# Tuning a minibinder against a bacterial nucleotide modification associated domain

The target, a bacterial nucleotide modification associated domain-containing protein: MAKMTALKILEEAAALKQQKSKDYQGSQFEEEDYFPFGDLSYMQMVHTKYLRMRSVLNQEHTNFESLEDSLIDMINYCAMWAAYIVNKEQSDE

The starting binder, a helical design of 90 residues: SNAALDELYEDMVEAYLEEFRATDDEADRELARHSLALLWEQGRRLAERGLISPELAERADRSIREALPDVDLGEEAFRVGRRYLERRAQ

Folding the sequences together gives this model.
Amino acid sequence: MAKMTALKILEEAAALKQQKSKDYQGSQFEEEDYFPFGDLSYMQMVHTKYLRMRSVLNQEHTNFESLEDSLIDMINYCAMWAAYIVNKEQSDE
Amino acid sequence: SNAALDELYEDMVEAYLEEFRATDDEADRELARHSLALLWEQGRRLAERGLISPELAERADRSIREALPDVDLGEEAFRVGRRYLERRAQ
């Protein structure tokens, strides 16, 4: 049986992101309207997943989210943050 | 409202409330306090626009005020996020 790879994990994260985007289709609001503090908002999203993973690793299980679920979410939040930065730089030019 | 946005917002608020209450590191507590003030303001804005449920925003407001009873949350959110709030307000 083939081993899971980082590339396959990235593909899985992308599929999840695409699924969530389809679920929100039809909204006239931009992503930045949901996250009004720019870099700080994206950093908070990523840091929240760090806190969840730290809790799991310290055996402080206060929710049912697995370590893998937190990592997949963090990958997508980091991608969203990076996209925000790129788009911001393009707008400044 | 949007159920995925409700879940994301609630998860962030809960995580920082837990951190604020449990940490013994003053720098981590200060970061959590700043984050909670920003989340309080974010919740107000999201609820006004119908992006999260009003009930969630009210619960978050109550929980954050209970954790930070001596903090002017509006002033703190403005101070911490000023450059982003002023830009968006224009």

The site on the target combines a loop carrying Phe35, Pro36 and Phe37 with a helical face running from Asp39 to Arg54. Tyr24, Phe29 and Tyr34 add further aromatic surface. All structures and binding effects here are computed predictions, not laboratory measurements.

Each candidate mutates the parent, meaning the best binder so far, and is compared with it.

## 1. Glu19→Leu + Gln42→Met + Gly81→Tyr

Glu19 packs against target Leu51 and forms a salt bridge with target Arg54. Gln42 hydrogen-bonds to the backbone of target Tyr34 and rests on Pro36, while Gly81 grazes target Phe37 and Leu40. Would you order this candidate as a better binder or pass it over?

Predicted binding improves, and it becomes the parent. Leu19 keeps only the Leu51 contact, Met42 trades its hydrogen bond for packing on target Phe35 and Pro36, and Tyr81 lies against Phe37. Added hydrophobic contact may help, but no one mutation can take the credit.

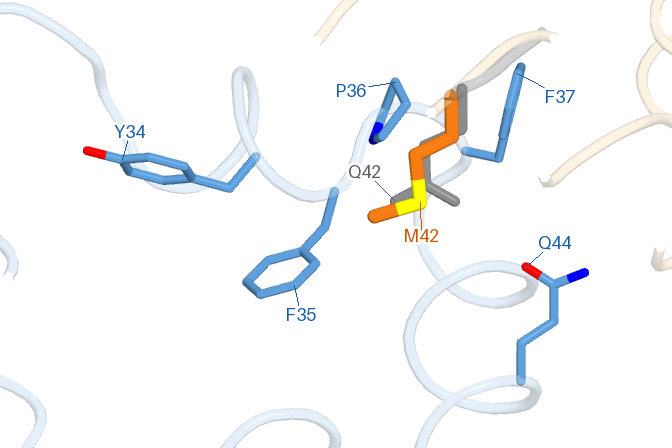
Gln42→Met near target Tyr34, Phe35 and Pro36, with the old side chain gray, the new one orange and target residues blue. Here and below, any dashes link polar atoms that lie close in one sampled model; the description keeps to bonds found in a majority of the models.

## 2. Leu38→Ser

Leu38, in the binder's second helix, packs against target Phe37, Leu40 and Gln44. What does serine do to the strength of the complex?

It weakens the modelled complex greatly. Ser38 hydrogen-bonds to Gln44 but gives up the packing, probably because it is too small and polar to cover this greasy patch.

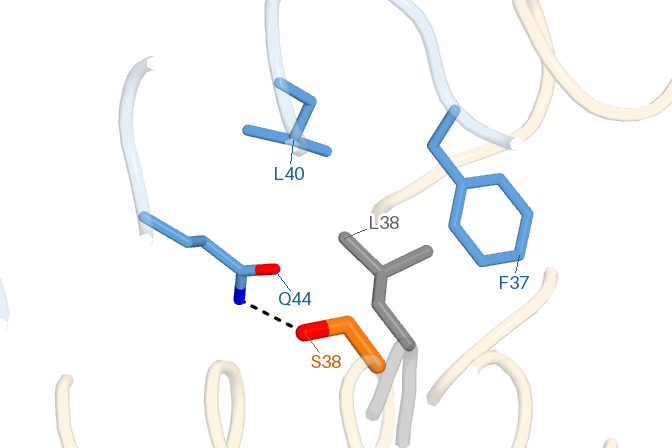
Leu38→Ser beside target Phe37, Leu40 and Gln44.

## 3. Ala15→Ser + Glu41→Asn + Tyr84→Trp

Ala15 touches target Thr48, and Glu41 lies on target Phe37. The binder's Tyr84 packs against target Asp39 and Leu40 and hydrogen-bonds to Asp39. Is this a better binder, a worse one or an equivalent?

It is predicted to be far worse. Ser15 only brushes the target, Asn41 stays on Phe37, and Trp84 packs without the hydrogen bond. Losing the tyrosine hydroxyl may matter, though the three effects cannot be separated.

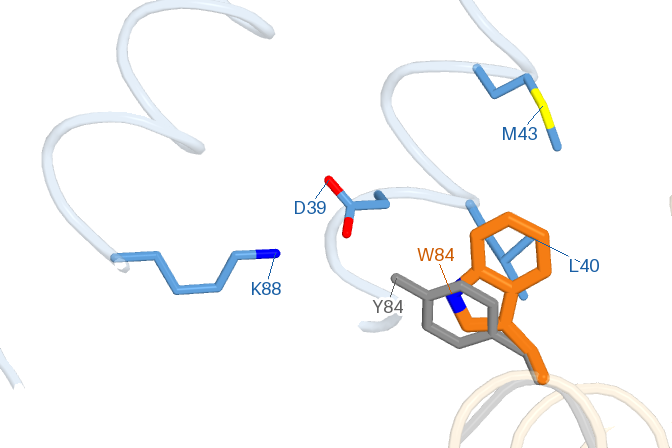
Tyr84→Trp beside target Asp39 and Leu40.

## 4. Asp11→Leu

Asp11, in the first helix, forms salt bridges with target Lys49 and Arg52. How does leucine change binding?

It sharply erodes predicted binding. Leu11 packs on target Thr48, but the salt bridges vanish, as does the one from binder Glu14 to Arg52. This positively charged patch seems to need an acidic partner.

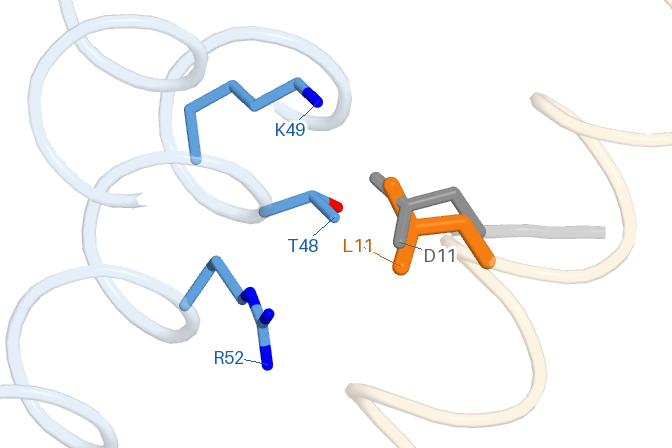
Asp11→Leu near target Thr48, Lys49 and Arg52.

## 5. Met42→Gln

Met42 packs against target Phe35 and Pro36. Does returning to glutamine leave binding intact?

Yes, and predicted binding improves, making this the new parent. Gln42 regains its hydrogen bond to the backbone of target Tyr34 and still rests on Pro36. An amide likely suits the exposed backbone better than methionine can. The first candidate's gain therefore seems to come from Leu19, Tyr81 or both, and both are carried forward.

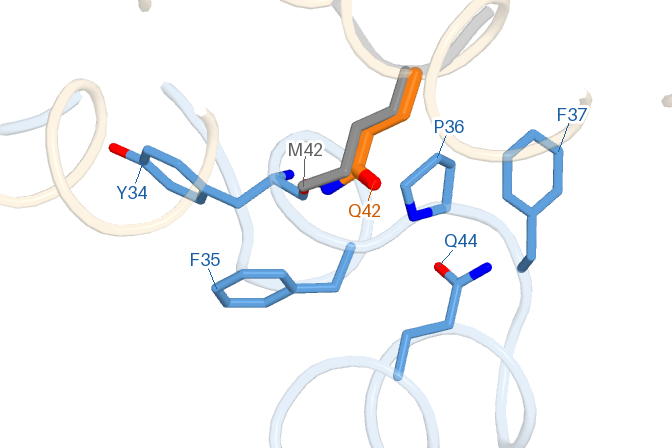
Met42→Gln alongside target Tyr34, Phe35 and Pro36.

## 6. Ala4→Leu

Ala4, near the start of the first helix, makes only glancing contact with target Tyr24. Does leucine loosen the binder's hold?

Yes, the modelled hold is reduced. Leu4 packs against target Lys20 instead, and binder Arg49 leaves target Phe29. The extra bulk may shift the binder, but the contacts give no clear explanation.

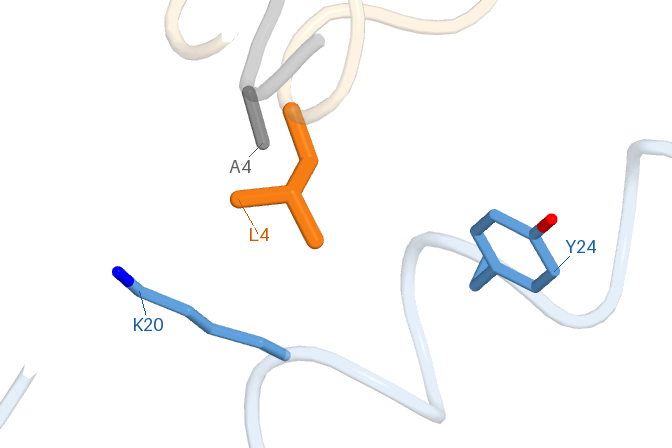
Ala4→Leu near target Lys20 and Tyr24.

## 7. Tyr84→Lys

In the binder's fourth helix, Tyr84 hydrogen-bonds to the side chain and backbone of target Asp39 and packs on Asp39 and Leu40. Is the lysine version a better one to order?

No, predicted binding drops steeply. Lys84 makes a salt bridge with Asp39 and still touches Leu40, but the tyrosine's hydrogen bonds are gone. A ring tipped with a hydroxyl appears to fit best, which also agrees with the earlier tryptophan candidate.

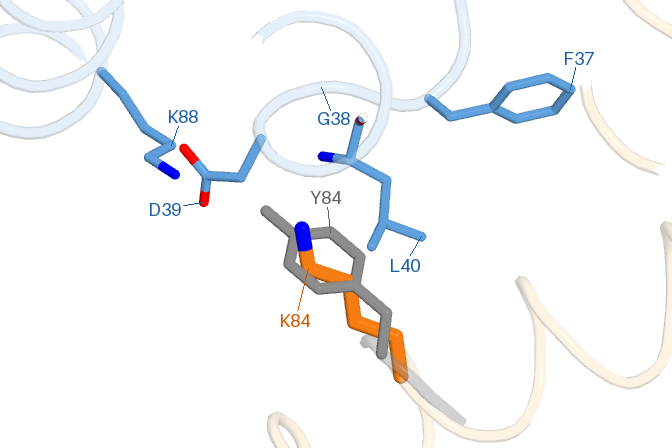
Tyr84→Lys beside target Asp39, Leu40 and Lys88.

## 8. Met12→Gln

Met12, in the first helix, lies across target Gln44, Met45 and Thr48. What happens to the strength of the complex with glutamine here?

Nothing notable in the prediction, so the parent stays. Gln12 still packs on Met45 and Thr48 and adds hydrogen bonds to target Tyr34 and Thr48. These may offset the packing that binder Leu5 and Leu8 lose on nearby target rings.

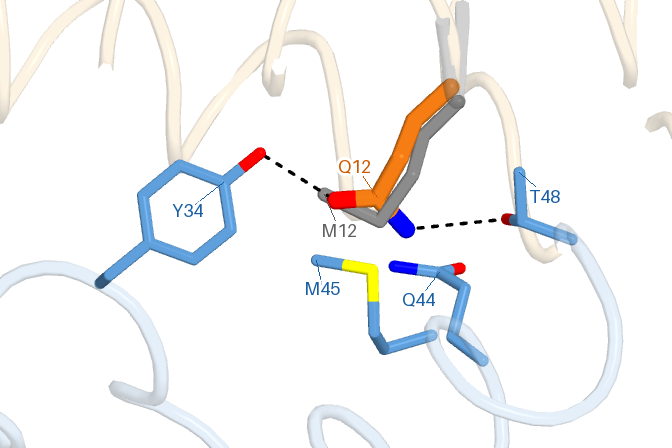
Met12→Gln among target Tyr34, Gln44, Met45 and Thr48.

## 9. Leu51→Ala

The binder's Leu51 sits in a loop and touches target Phe29 and Tyr34. Is the alanine candidate better, worse or equivalent?

It is a worse binder, by prediction. Ala51 keeps Tyr34 but loses Phe29, suggesting that a methyl group is too short to span both rings.

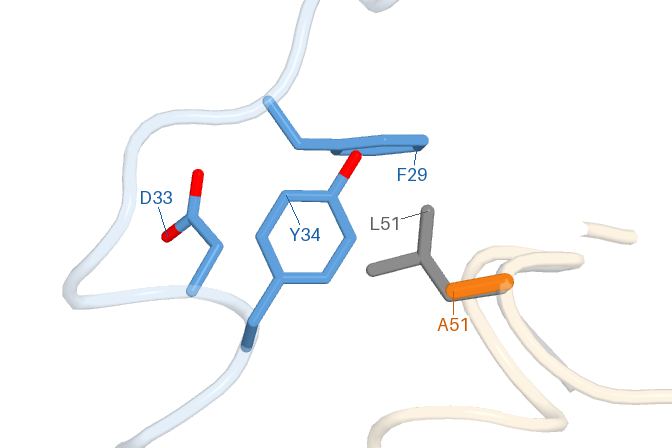
Binder Leu51→Ala near target Phe29, Asp33 and Tyr34.

## 10. Leu38→Tyr

Leu38 nestles against target Phe37, Leu40 and Gln44. How does an aromatic ring here change binding?

Computed binding falls a long way. Tyr38 touches the same residues, but binder Leu8 loses target Phe35 and Met45. The ring may be bulky enough to disturb the fit elsewhere. Together with the serine result, this points to a space sized for leucine.

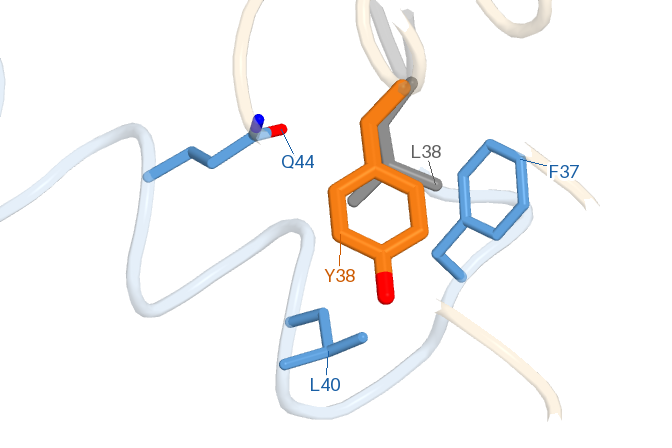
Leu38→Tyr against target Phe37, Leu40 and Gln44.

## 11. Leu39→Asn

Leu39, in the second helix, only skims target Gln44. Does binding survive the change to asparagine intact?

No, predicted binding is impaired. Asn39 hydrogen-bonds to Gln44, but binder Asp11 loses target Lys49 and binder Leu8 loses target Phe35. Asparagine is a poorer helix former than leucine, which could unsettle the binder, though that is conjecture.

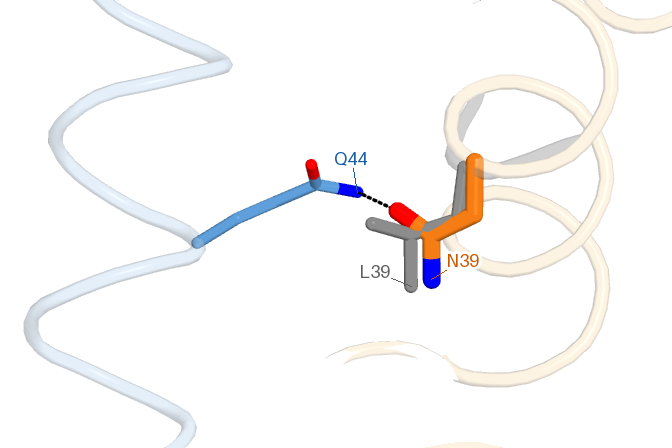
Leu39→Asn next to target Gln44.

## 12. Met12→Arg + Glu41→Phe + Gln42→Phe

Met12 covers target Gln44, Met45 and Thr48, and Glu41 touches target Phe37. Gln42 bonds to the backbone of target Tyr34 and rests on Pro36. Do these mutations reduce the hold?

Yes, the predicted hold is much weaker. Arg12 hydrogen-bonds to Tyr34, Phe41 lies on Phe37, and Phe42 packs on Tyr34 and Pro36 without the backbone bond. That loss echoes methionine at 42, but any of the three mutations could be responsible.

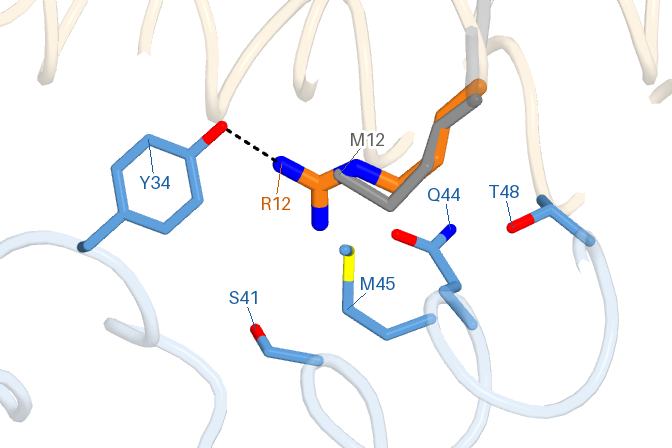
Met12→Arg among target Tyr34, Gln44, Met45 and Thr48.

## 13. Leu5→Asn + Leu38→Ile + Glu41→Arg

Leu5 packs on target Tyr34, Leu38 on target Phe37, Leu40 and Gln44, and Glu41 on Phe37. Would you order this candidate ahead of the parent?

Predicted binding is far worse. The candidate settles into no reliable position on the target, so its contacts cannot be read. Position 38 has already proved sensitive, but isoleucine cannot be singled out.

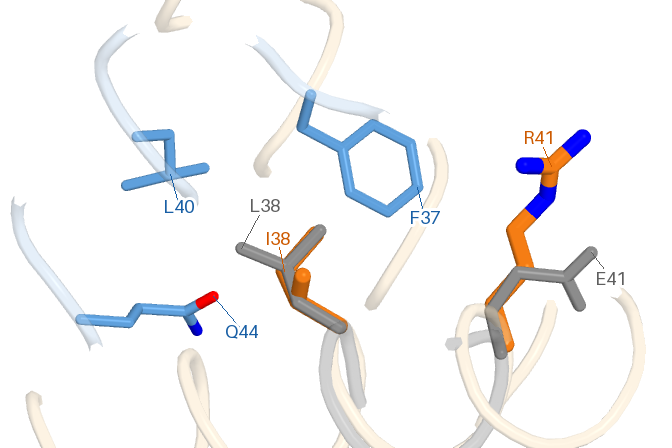
Leu38→Ile and Glu41→Arg with target Phe37, Leu40 and Gln44.

## 14. Leu8→Gln

Leu8, in the first helix, tucks against target Phe35, Met45 and Tyr77. What does glutamine do to the complex?

It weakens it in the model. Gln8 keeps only Met45, and binder Asp11 loses its salt bridge to target Lys49. A polar amide is probably a poor match for this largely nonpolar hollow.

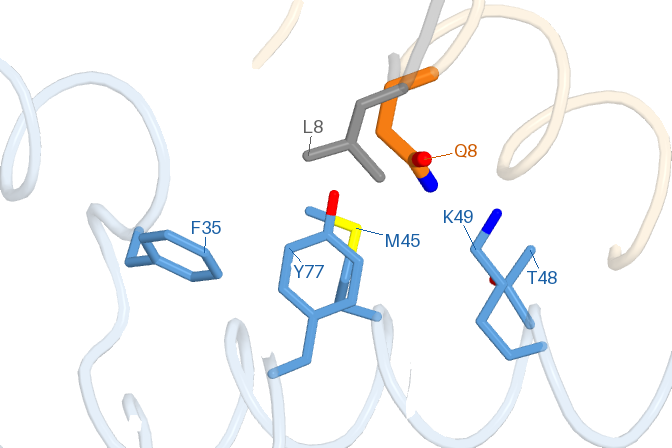
Leu8→Gln near target Phe35, Met45 and Tyr77.

## 15. Met12→Phe + Leu31→Pro + Leu51→Val

Met12 packs on target Gln44, Met45 and Thr48, and Leu31 grazes target His47. The binder's Leu51 touches target Phe29 and Tyr34. Better, worse or equivalent?

The prediction is a far worse binder. Phe12 reaches target Phe35, while binder Leu8 loses Phe35, Met45 and Tyr77. Pro31 makes no lasting contact, and Val51 keeps both rings. Phenylalanine may crowd out Leu8, or proline may distort the second helix, but neither is tested alone.

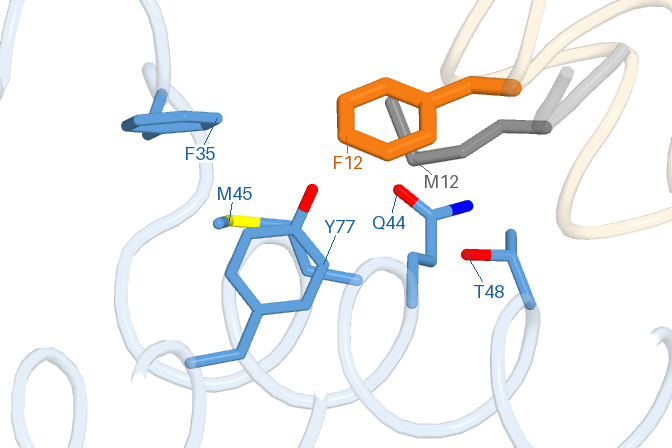
Met12→Phe near target Phe35, Met45, Thr48 and Tyr77.

## 16. Leu8→Tyr + Ala15→Val + Gln42→Asn

Leu8 contacts target Phe35, Met45 and Tyr77, and Ala15 brushes target Thr48 and Leu51. Gln42 bonds to the backbone of target Tyr34 and touches Pro36. How do these mutations change binding?

They erode predicted binding severely. Tyr8 loses Phe35, while Val15 packs on target Thr48, Leu51 and Arg52. Asn42 keeps Pro36 but appears too short for the backbone bond. The losses may outweigh the added packing, though each mutation's share is unknown.

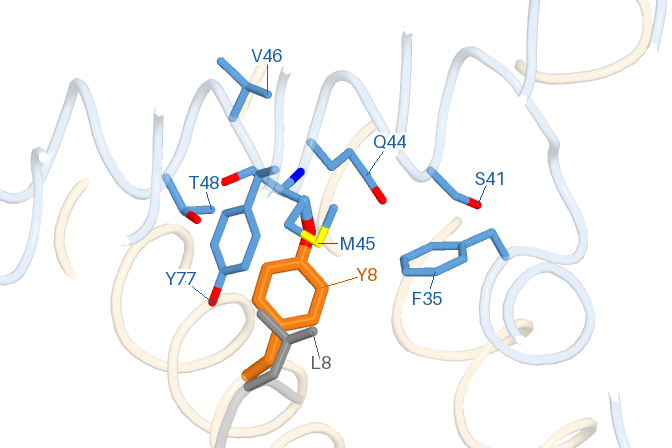
Leu8→Tyr among target Phe35, Met45 and Tyr77.

## What this target wants

The best design overall is candidate 5, which differs from the start by Glu19→Leu + Gly81→Tyr. It is predicted to bind far better than the start, with a confidently modelled interface.

Its sequence: SNAALDELYEDMVEAYLELFRATDDEADRELARHSLALLWEQGRRLAERGLISPELAERADRSIREALPDVDLGEEAFRVYRRYLERRAQ

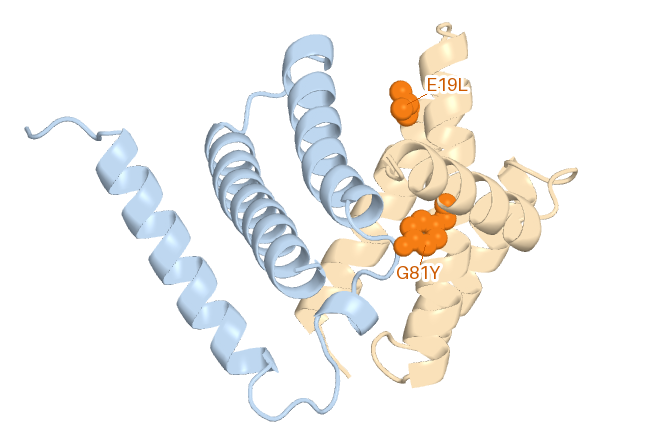
The final complex, with the target pale blue, the binder pale orange and the side chains that differ from the start as orange spheres.

The predictions favor leucine on the target's nonpolar patches: binder position 38 against Phe37 and Leu40, position 8 against Phe35, Met45 and Tyr77, and position 51 across Phe29 and Tyr34. They also favor Leu19 on target Leu51 together with Tyr81 on target Phe37, a pair whose contributions are never separated.

The favored polar contacts are specific. Binder Asp11 pairs with target Lys49, Gln42 reaches the backbone of target Tyr34, and Tyr84 hydrogen-bonds to target Asp39. Position 12 accepts methionine or glutamine about equally.

The predictions argue against shrinking or enlarging Leu38, shortening the binder's Leu51 to alanine, making Leu8 polar or replacing the charge at 11 with leucine. Even at the fringe, Ala4 and Leu39 fare better than the replacements tried. A new hydrogen bond or salt bridge, as with Ser38, Asn39 or Lys84, is not enough by itself to improve predicted binding.